Scientist: How does this antibody Fv sit on small ribosomal subunit protein uS19 from Thermosipho africanus?

Target: MGRSTKKGPYVDPKLLKKIRQLNEAGEKKIIKTWSRASMIVPEMVGHTIAVYNGLKHIPVYITENMVGHRLGEFSFTRRFGGHADKSASKGQVKK

Starting design: VH: QVQLVQSGAEVKKPGASVKVSCKASGYTFTEHTIHWVRQAPGQGLEWMGYINPKKGKAKYNEKFRGKATMTSDTSASTAYMELSSLRSDDTAVYYCARLPFLVTDDSYWGQGTTVTVSS VL: DIVMTQSPSTLSASVGDRVTITCKASQDIDDDLAWYQQKPGKAPKLLISDADSLESGVPSRFSGSGSGTEFTLTISSLQPDDFATYFCQQYELVPYTFGQGTKLEIK

Predicted starting complex, target first:
């Protein structure tokens, strides 16, 4: 998701609608989302959003200081990209 | 132990109103919505709406807008649903309930209040 | 409104059978689905929430699966106590609609 932020913040409309419903009801529910690119907006503060990291949904409790960041920044991937390359990859042979 | 206890059965004539109560105990009343669900004789369950006790605001299934009025009294830990202009097809069992909204949800249902509307 | 359609409407089975009840949603509801059991004259009892989460005190022979638009409730080995009507309910969007119910008859 290397998109420019000059076009304004992206928030998945389905996610935002669900957040607004829960705020109206005064209830908290863990909300699953695949939208790592969604910007955290003030309406999300106090919710727990389970954000997909490529393998599973990671619960992220939203605090005020997270507003303006994207959800994916707090749902870390499990894979060490370079870890497996130490033994065989050699092939990286950029010598 | 969460408990929801409803008022007793009511028999009404067409055109009357009825107010069903739902007294909550075993939890902080303002932390959870109370939903209302009806079941006509031999029929399935139908979601009517909820009351948010903290804000005192209700959300209705559009089918019941104007028919049902949902309120709460936080000092009595009690939710109410008033049905107006009763008709024979309003005959049903009416439940109050806490429905699953949180990760570790249980549901808690009142025992039901039978409202019978007949001439 | 999201329409929840259950099948079958009535199911007859013997003690020890594996039983499956299906619930279809008219649009994607993620996993925001609950299964309830209701016996005559009683309030519904929650069995499963979030499509596959078994509630405390519910026997392990009950299980749920599915996401999106298609969901199943399975009873792995039917017991006499399982005679009841079963309902699904979505809570993705208001109004939080129920399926029409499946009556399970045990022979």
């Amino acid at each position: 998701m290397g998109r420019s932020t000059k076009k304004g913040p992206y928030v998945d409309p389905k996610l935002l609608k669900k957040i607004r419903q829960l705020n109206e009801a005064g209830e908290k529910k863990i909300i699953k989302t695949w939208s790592r690119a969604s910007m955290i907006v003030p309406e999300m503060v106090g919710h727990t959003i389970a954000v997909y990291n490529g393998l599973k949904h990671i619960p992220v409790y939203i605090t005020e200081n997270m507003v303006g960041h994207r959800l994916g920044e707090f749902s870390f991937t499990r894979r060490f990209g370079g870890h497996a390359d130490k033994s065989a990859s050699k092939g990286q042979v950029k010598k | 132990q969460v408990q929801l206890v409803q008022s007793g059965a009511e028999v009404k004539k067409p055109g009357a109103s009825v107010k069903v109560s739902c007294k909550a105990s075993g939890y902080t009343f303002t932390e959870h919505t109370i939903h209302w669900v009806r079941q006509a004789p031999g029929q399935g369950l139908e979601w009517m709406g909820y009351i948010n006790p903290k804000k005192g605001k209700a959300k209705y299934n559009e089918k019941f807008r104007g028919k049902a009025t949902m309120t709460s009294d936080t000092s009595a830990s009690t939710a109410y649903m008033e049905l107006s202009s009763l008709r024979s097809d309003d005959t049903a069992v009416y439940y109050c309930a806490r429905l699953p909204f949180l990760v570790t949800d249980d549901s808690y249902w009142g025992q039901g209040t039978t409202v019978t509307v007949s001439s | 409104d999201i329409v929840m359609t259950q099948s079958p409407s009535t199911l007859s089975a013997s003690v020890g059978d594996r039983v499956t009840i299906t619930c279809k949603a008219s649009q994607d509801i993620d996993d925001d689905l609950a299964w309830y059991q209701q016996k005559p004259g009683k309030a519904p009892k929650l069995l499963i929430s979030d499509a596959d989460s078994l509630e405390s005190g519910v026997p392990s022979r009950f299980s749920g699966s599915g996401s999106g638009t298609e969901f199943t409730l399975t009873i792995s080995s039917l017991q006499p106590d399982d005679f009841a009507t079963y309902f699904c309910q979505q809570y993705e969007l208001v109004p939080y609609t129920f399926g029409q119910g499946t009556k399970l008859e045990i022979k």

Colleague: Structures and outcomes alike are computed rather than measured, with each effect drawn from comparing predicted interfaces. Numbering is sequential along each chain, not an antibody scheme.

Light-chain Asp28, Asp30, Asp31, Asp32, Asp50 and Glu92 form salt bridges across target Lys14, Lys18, Lys29 and Lys32. The heavy chain covers a helix end and the following loop, where its Thr33 hydrogen-bonds to target Glu27 and its Tyr50 and Asn52 rest against target Ala25.

Scientist: What does heavy-chain Glu31Asp + light-chain Glu92Asp + light-chain Tyr96Leu do?

Colleague: The modelled interaction gets much stronger, making this variant the current lead. In CDR-L3, Asp92 keeps the salt bridges to target Lys14 and Lys18 and adds packing against Lys14. Neither of the other new residues makes a lasting contact. The antibody shifts, bringing heavy-chain Phe101 against target Ala25, and heavy-chain Leu102 to target Lys18 and Gln21. The shorter acid may allow a closer fit, though the three mutations are not separated here.

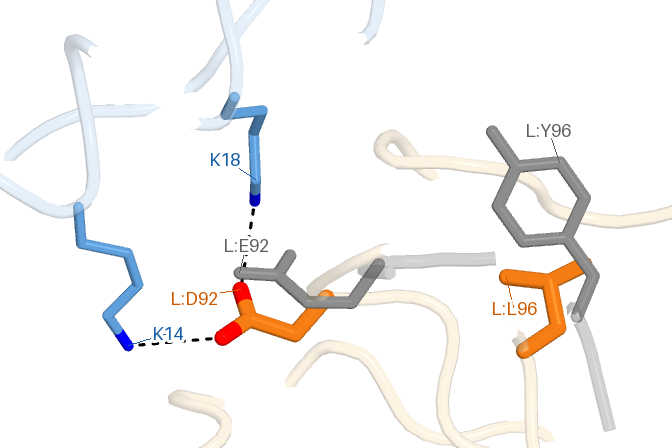
Light-chain Glu92Asp + Tyr96Leu with target Lys14 and Lys18, showing old side chains in gray, new ones in orange and target residues in blue. Throughout, dashed lines are the polar contacts of just the one model drawn; some don't hold up in repeat predictions, and the text doesn't count them.

Scientist: And heavy-chain His32Trp + heavy-chain Tyr50Asn + light-chain Val94His?

Colleague: Computed binding goes down sharply. In the current lead, heavy-chain His32 grazes target Glu27 and Lys29, heavy-chain Tyr50 covers target Ala25, and light-chain Val94 holds target Gln21. The variant has no reliable pose, so added bulk and lost aromatic packing are only possible causes.

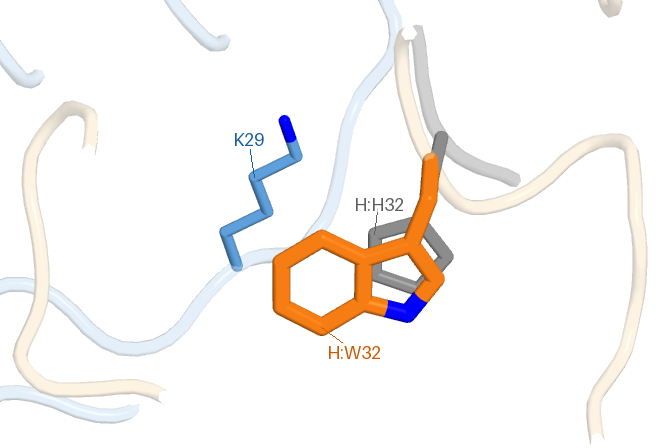
Heavy-chain His32Trp with target Lys29, the old binder overlaid on the new pose.

Scientist: What about heavy-chain Thr33Ser, in CDR-H1?

Colleague: It is predicted to be deleterious. Serine keeps the hydrogen bonds to target Glu27, but heavy-chain Asn52 and Phe101 lose contacts with target Ala25, while heavy-chain Asp31 gains some with target Lys28. Why removing a methyl group costs anything overall is unclear.

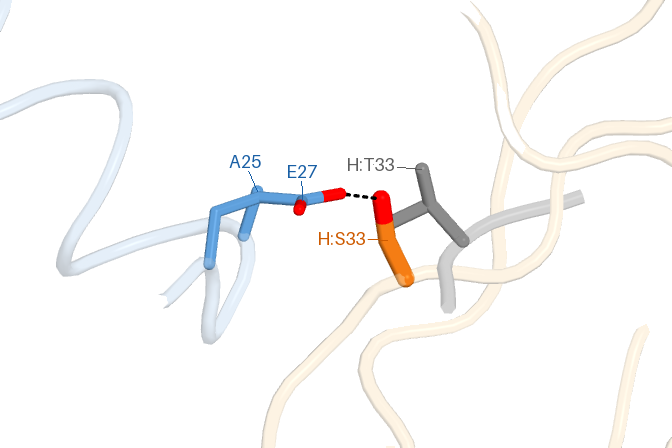
Heavy-chain Thr33Ser with target Ala25 and Glu27.

Scientist: How does heavy-chain Val103Thr, in CDR-H3, fare?

Colleague: Computed binding goes up slightly, and this becomes the current lead. Valine lies against target Lys29 and Ile31. Threonine, similar in shape, meets target Lys29 and Ile30 and hydrogen-bonds to the Ile30 backbone. That use of its hydroxyl plausibly explains the small gain.

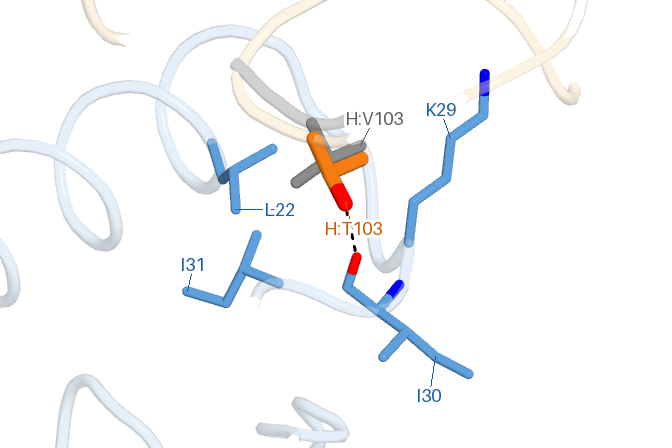
Heavy-chain Val103Thr with target Leu22, Lys29, Ile30 and Ile31.

Scientist: What happens with heavy-chain Phe101Leu + heavy-chain Thr103Val + light-chain Asp32Glu?

Colleague: The modelled interaction gets weaker. Light-chain Glu32 reaches target Lys29 as well as Lys18, but the pose moves and CDR-H3 loosens. Its Leu101 lacks the ring's packing against target Ala25 and Glu27, its Val103 loses the bond to target Ile30, and its Leu102 releases target Lys18. These losses seem to outweigh the added salt bridge.

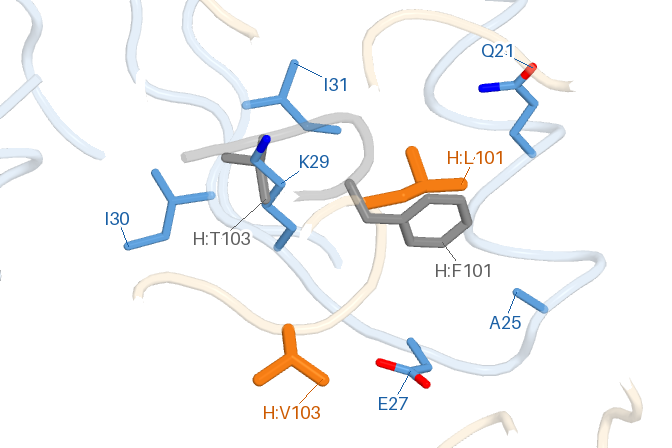
Heavy-chain Phe101Leu + Thr103Val with target Gln21, Ala25, Glu27, Lys29, Ile30 and Ile31.

Scientist: And heavy-chain His32Glu + heavy-chain Lys59Asn + light-chain Val94Leu?

Colleague: That is predicted to destabilize the complex greatly. Heavy-chain Glu32 pairs with target Lys29 but sits near the like charge of target Glu27. Heavy-chain Asn59 gives up the salt bridge to target Glu24, while light-chain Leu94 still holds target Gln21. Repulsion may contribute, as may heavy-chain Leu102 leaving target Lys18.

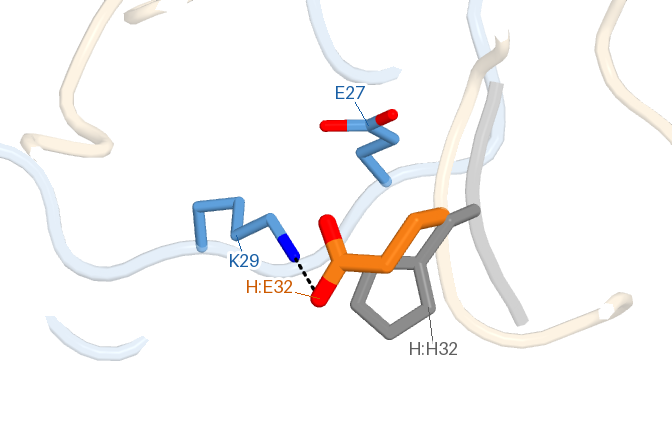
Heavy-chain His32Glu with target Glu27 and Lys29.

Scientist: What about light-chain Asp31Phe + Asp32Gln + Asp50Phe?

Colleague: Computed binding goes down. These CDR-L1 and CDR-L2 aspartates form salt bridges with target Lys18 and Lys32. In the shifted pose, both phenylalanines lie against target Trp34, and the glutamine only brushes target Lys18. Aromatic packing appears a poor substitute for charge pairing on this basic surface.

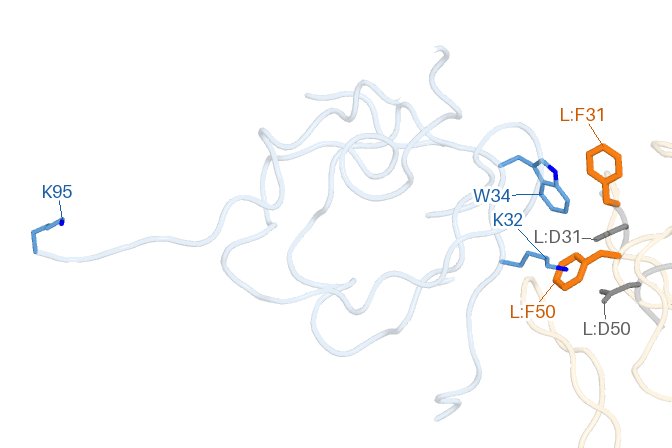
Light-chain Asp31Phe + Asp50Phe with target Lys32, Trp34 and Lys95.

Scientist: What does heavy-chain Thr103Lys do?

Colleague: It is predicted to be deleterious. The new residue's backbone bonds to target Lys29, but the bond to target Ile30 disappears, as does the salt bridge from heavy-chain Asp105 to target Lys29. A long, positive side chain probably fits poorly beside that lysine.

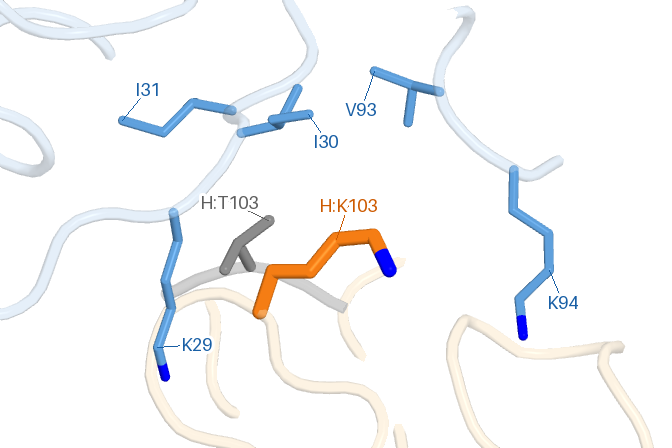
Heavy-chain Thr103Lys with target Lys29, Ile30, Ile31, Val93 and Lys94.

Scientist: And light-chain Asp92Glu?

Colleague: The modelled interaction gets weaker. Restoring glutamate keeps the salt bridges to target Lys14 and Lys18 but loses the packing against Lys14, and light-chain Asp28 loses its backbone bond there. This isolates side-chain length and suggests that aspartate contributes to the first variant's gain.

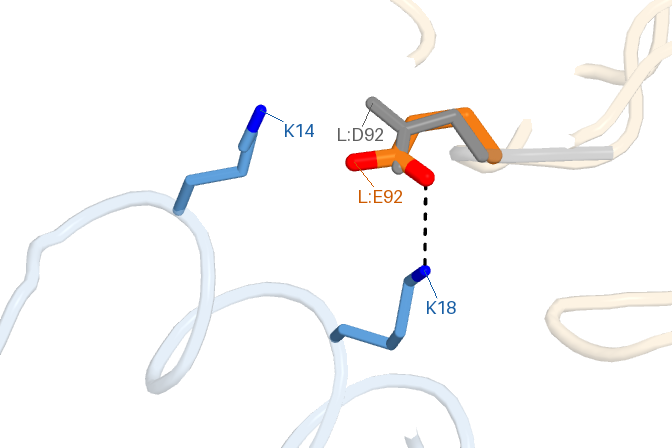
Light-chain Asp92Glu with target Lys14 and Lys18.

Scientist: How does heavy-chain Thr33Ala + Phe101Leu + Leu102Ala fare?

Colleague: It is predicted to be neutral, so the current lead stays. Heavy-chain Ala33 keeps only its backbone bond to target Glu27. In CDR-H3, Leu101 trades target Ala25 and Glu27 for Leu22, Ala102 loses target Lys18, and Leu99 gains a backbone bond to target Lys29. Heavy-chain His32 now bonds to target Glu27, so gains may offset losses.

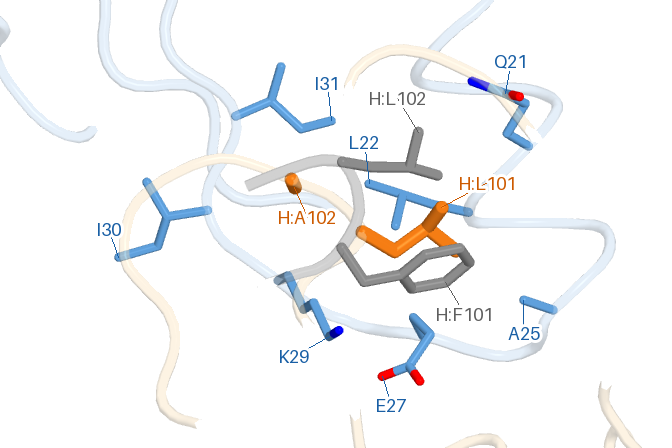
Heavy-chain Phe101Leu + Leu102Ala with target Gln21, Leu22, Ala25, Glu27, Lys29, Ile30 and Ile31.

Scientist: What about heavy-chain Lys59Ala, in CDR-H2?

Colleague: Computed binding is about unchanged, and the mutation is not kept. Alanine loses the salt bridge to target Glu24. That pair may be worth little, or new bonds elsewhere, such as heavy-chain Lys55 to the target Asn23 backbone, may compensate.

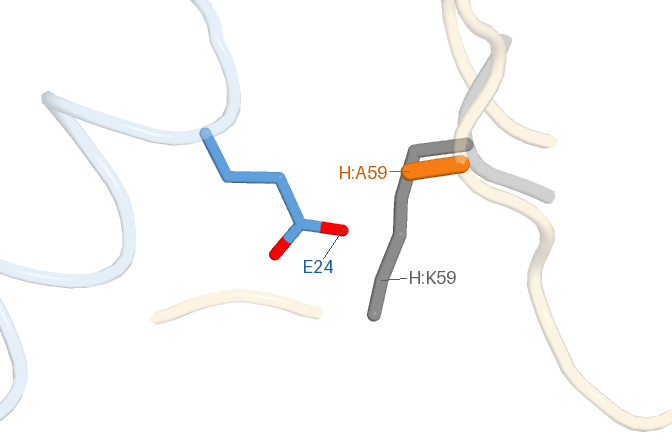
Heavy-chain Lys59Ala with target Glu24.

Scientist: And heavy-chain Thr33Lys?

Colleague: It is predicted to destabilize the complex severely. Threonine fits against target Ala25 and Glu27. Lysine could in principle pair with that glutamate, but no trustworthy pose emerges. It may simply be too long for the site.

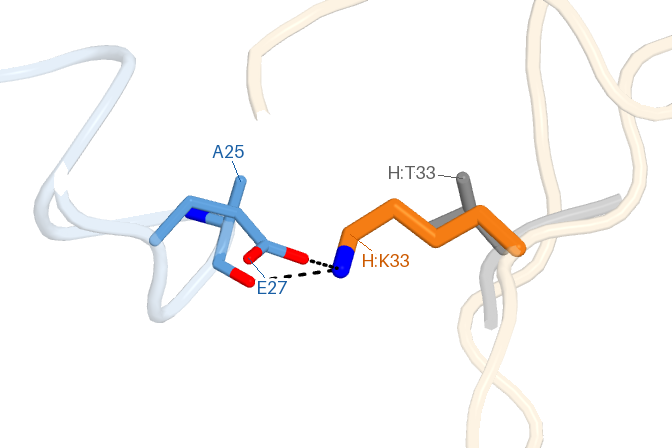
Heavy-chain Thr33Lys with target Ala25 and Glu27, the old binder overlaid on the new pose.

Scientist: What happens with heavy-chain Phe101Leu + heavy-chain Leu102Ala + light-chain Leu93Asp?

Colleague: The combination is predicted to be beneficial and becomes the current lead. Light-chain Asp93 replaces packing against target Lys14 and Lys17 with a hydrogen bond to target Gln21, while light-chain Asp92 switches from target Lys14 to Lys17. Heavy-chain Ala102 retains target Lys18 and Leu22, and heavy-chain Leu101 only skims the surface. Both heavy-chain mutations also occur in a neutral variant, which points toward light-chain Asp93 without isolating it.

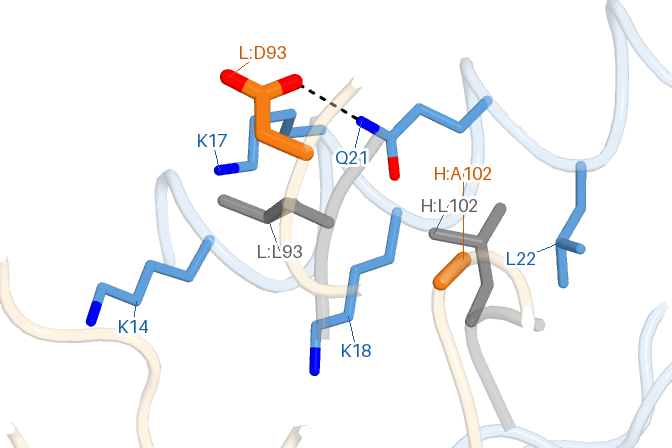
Heavy-chain Leu102Ala + light-chain Leu93Asp with target Lys14, Lys17, Lys18, Gln21 and Leu22.

Scientist: And heavy-chain Thr33Ala + light-chain Asp32Glu + light-chain Val94Leu?

Colleague: The modelled interaction holds about steady, so the current lead stays. Light-chain Glu32 keeps the salt bridge to target Lys18, and light-chain Leu94, like valine, hardly reaches target Gln21. Heavy-chain Ala33 again retains only its backbone bond to target Glu27, and heavy-chain His32 again bonds to that glutamate, perhaps compensating.

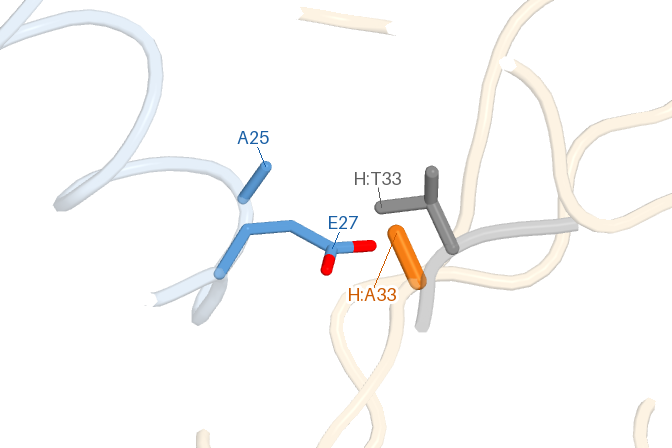
Heavy-chain Thr33Ala with target Ala25 and Glu27.

Scientist: Which design is best overall?

Colleague: The one carrying heavy-chain Glu31Asp + Phe101Leu + Leu102Ala + Val103Thr and light-chain Glu92Asp + Leu93Asp + Tyr96Leu. Its computed binding is far stronger than the starting design's, with moderate confidence in the predicted interface.

Final design: VH: QVQLVQSGAEVKKPGASVKVSCKASGYTFTDHTIHWVRQAPGQGLEWMGYINPKKGKAKYNEKFRGKATMTSDTSASTAYMELSSLRSDDTAVYYCARLPLATTDDSYWGQGTTVTVSS VL: DIVMTQSPSTLSASVGDRVTITCKASQDIDDDLAWYQQKPGKAPKLLISDADSLESGVPSRFSGSGSGTEFTLTISSLQPDDFATYFCQQYDDVPLTFGQGTKLEIK

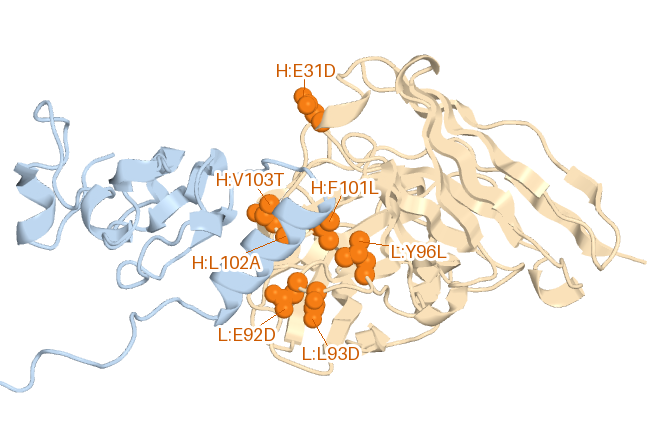
The whole final complex, with the target pale blue, the binder pale orange and side chains that differ from the start as orange spheres.

Scientist: What does this target want from a binder?

Colleague: The predictions favor an acidic light chain facing the target's lysines. Light-chain aspartates at 28 and 30 meet target Lys14, those at 31 and 50 meet target Lys32, and the one at 32 meets target Lys18. Aspartate is preferred over glutamate at light-chain 92, and probably suits light-chain 93, beside target Gln21.

On the heavy chain, they favor threonine at 33 against target Ala25 and Glu27, though alanine is tolerated in combinations, and mildly favor threonine at 103 for the target Ile30 backbone. Heavy-chain 102 can be small and still reach target Lys18 through its backbone, heavy-chain 101 need not be aromatic, and heavy-chain Lys59 looks dispensable.

They disfavor lysine at heavy-chain 33 or 103 and serine at heavy-chain 33. Judging only from combined mutations, they also argue against tryptophan or glutamate at heavy-chain 32, removing heavy-chain Tyr50, and trading the light-chain acids for uncharged side chains.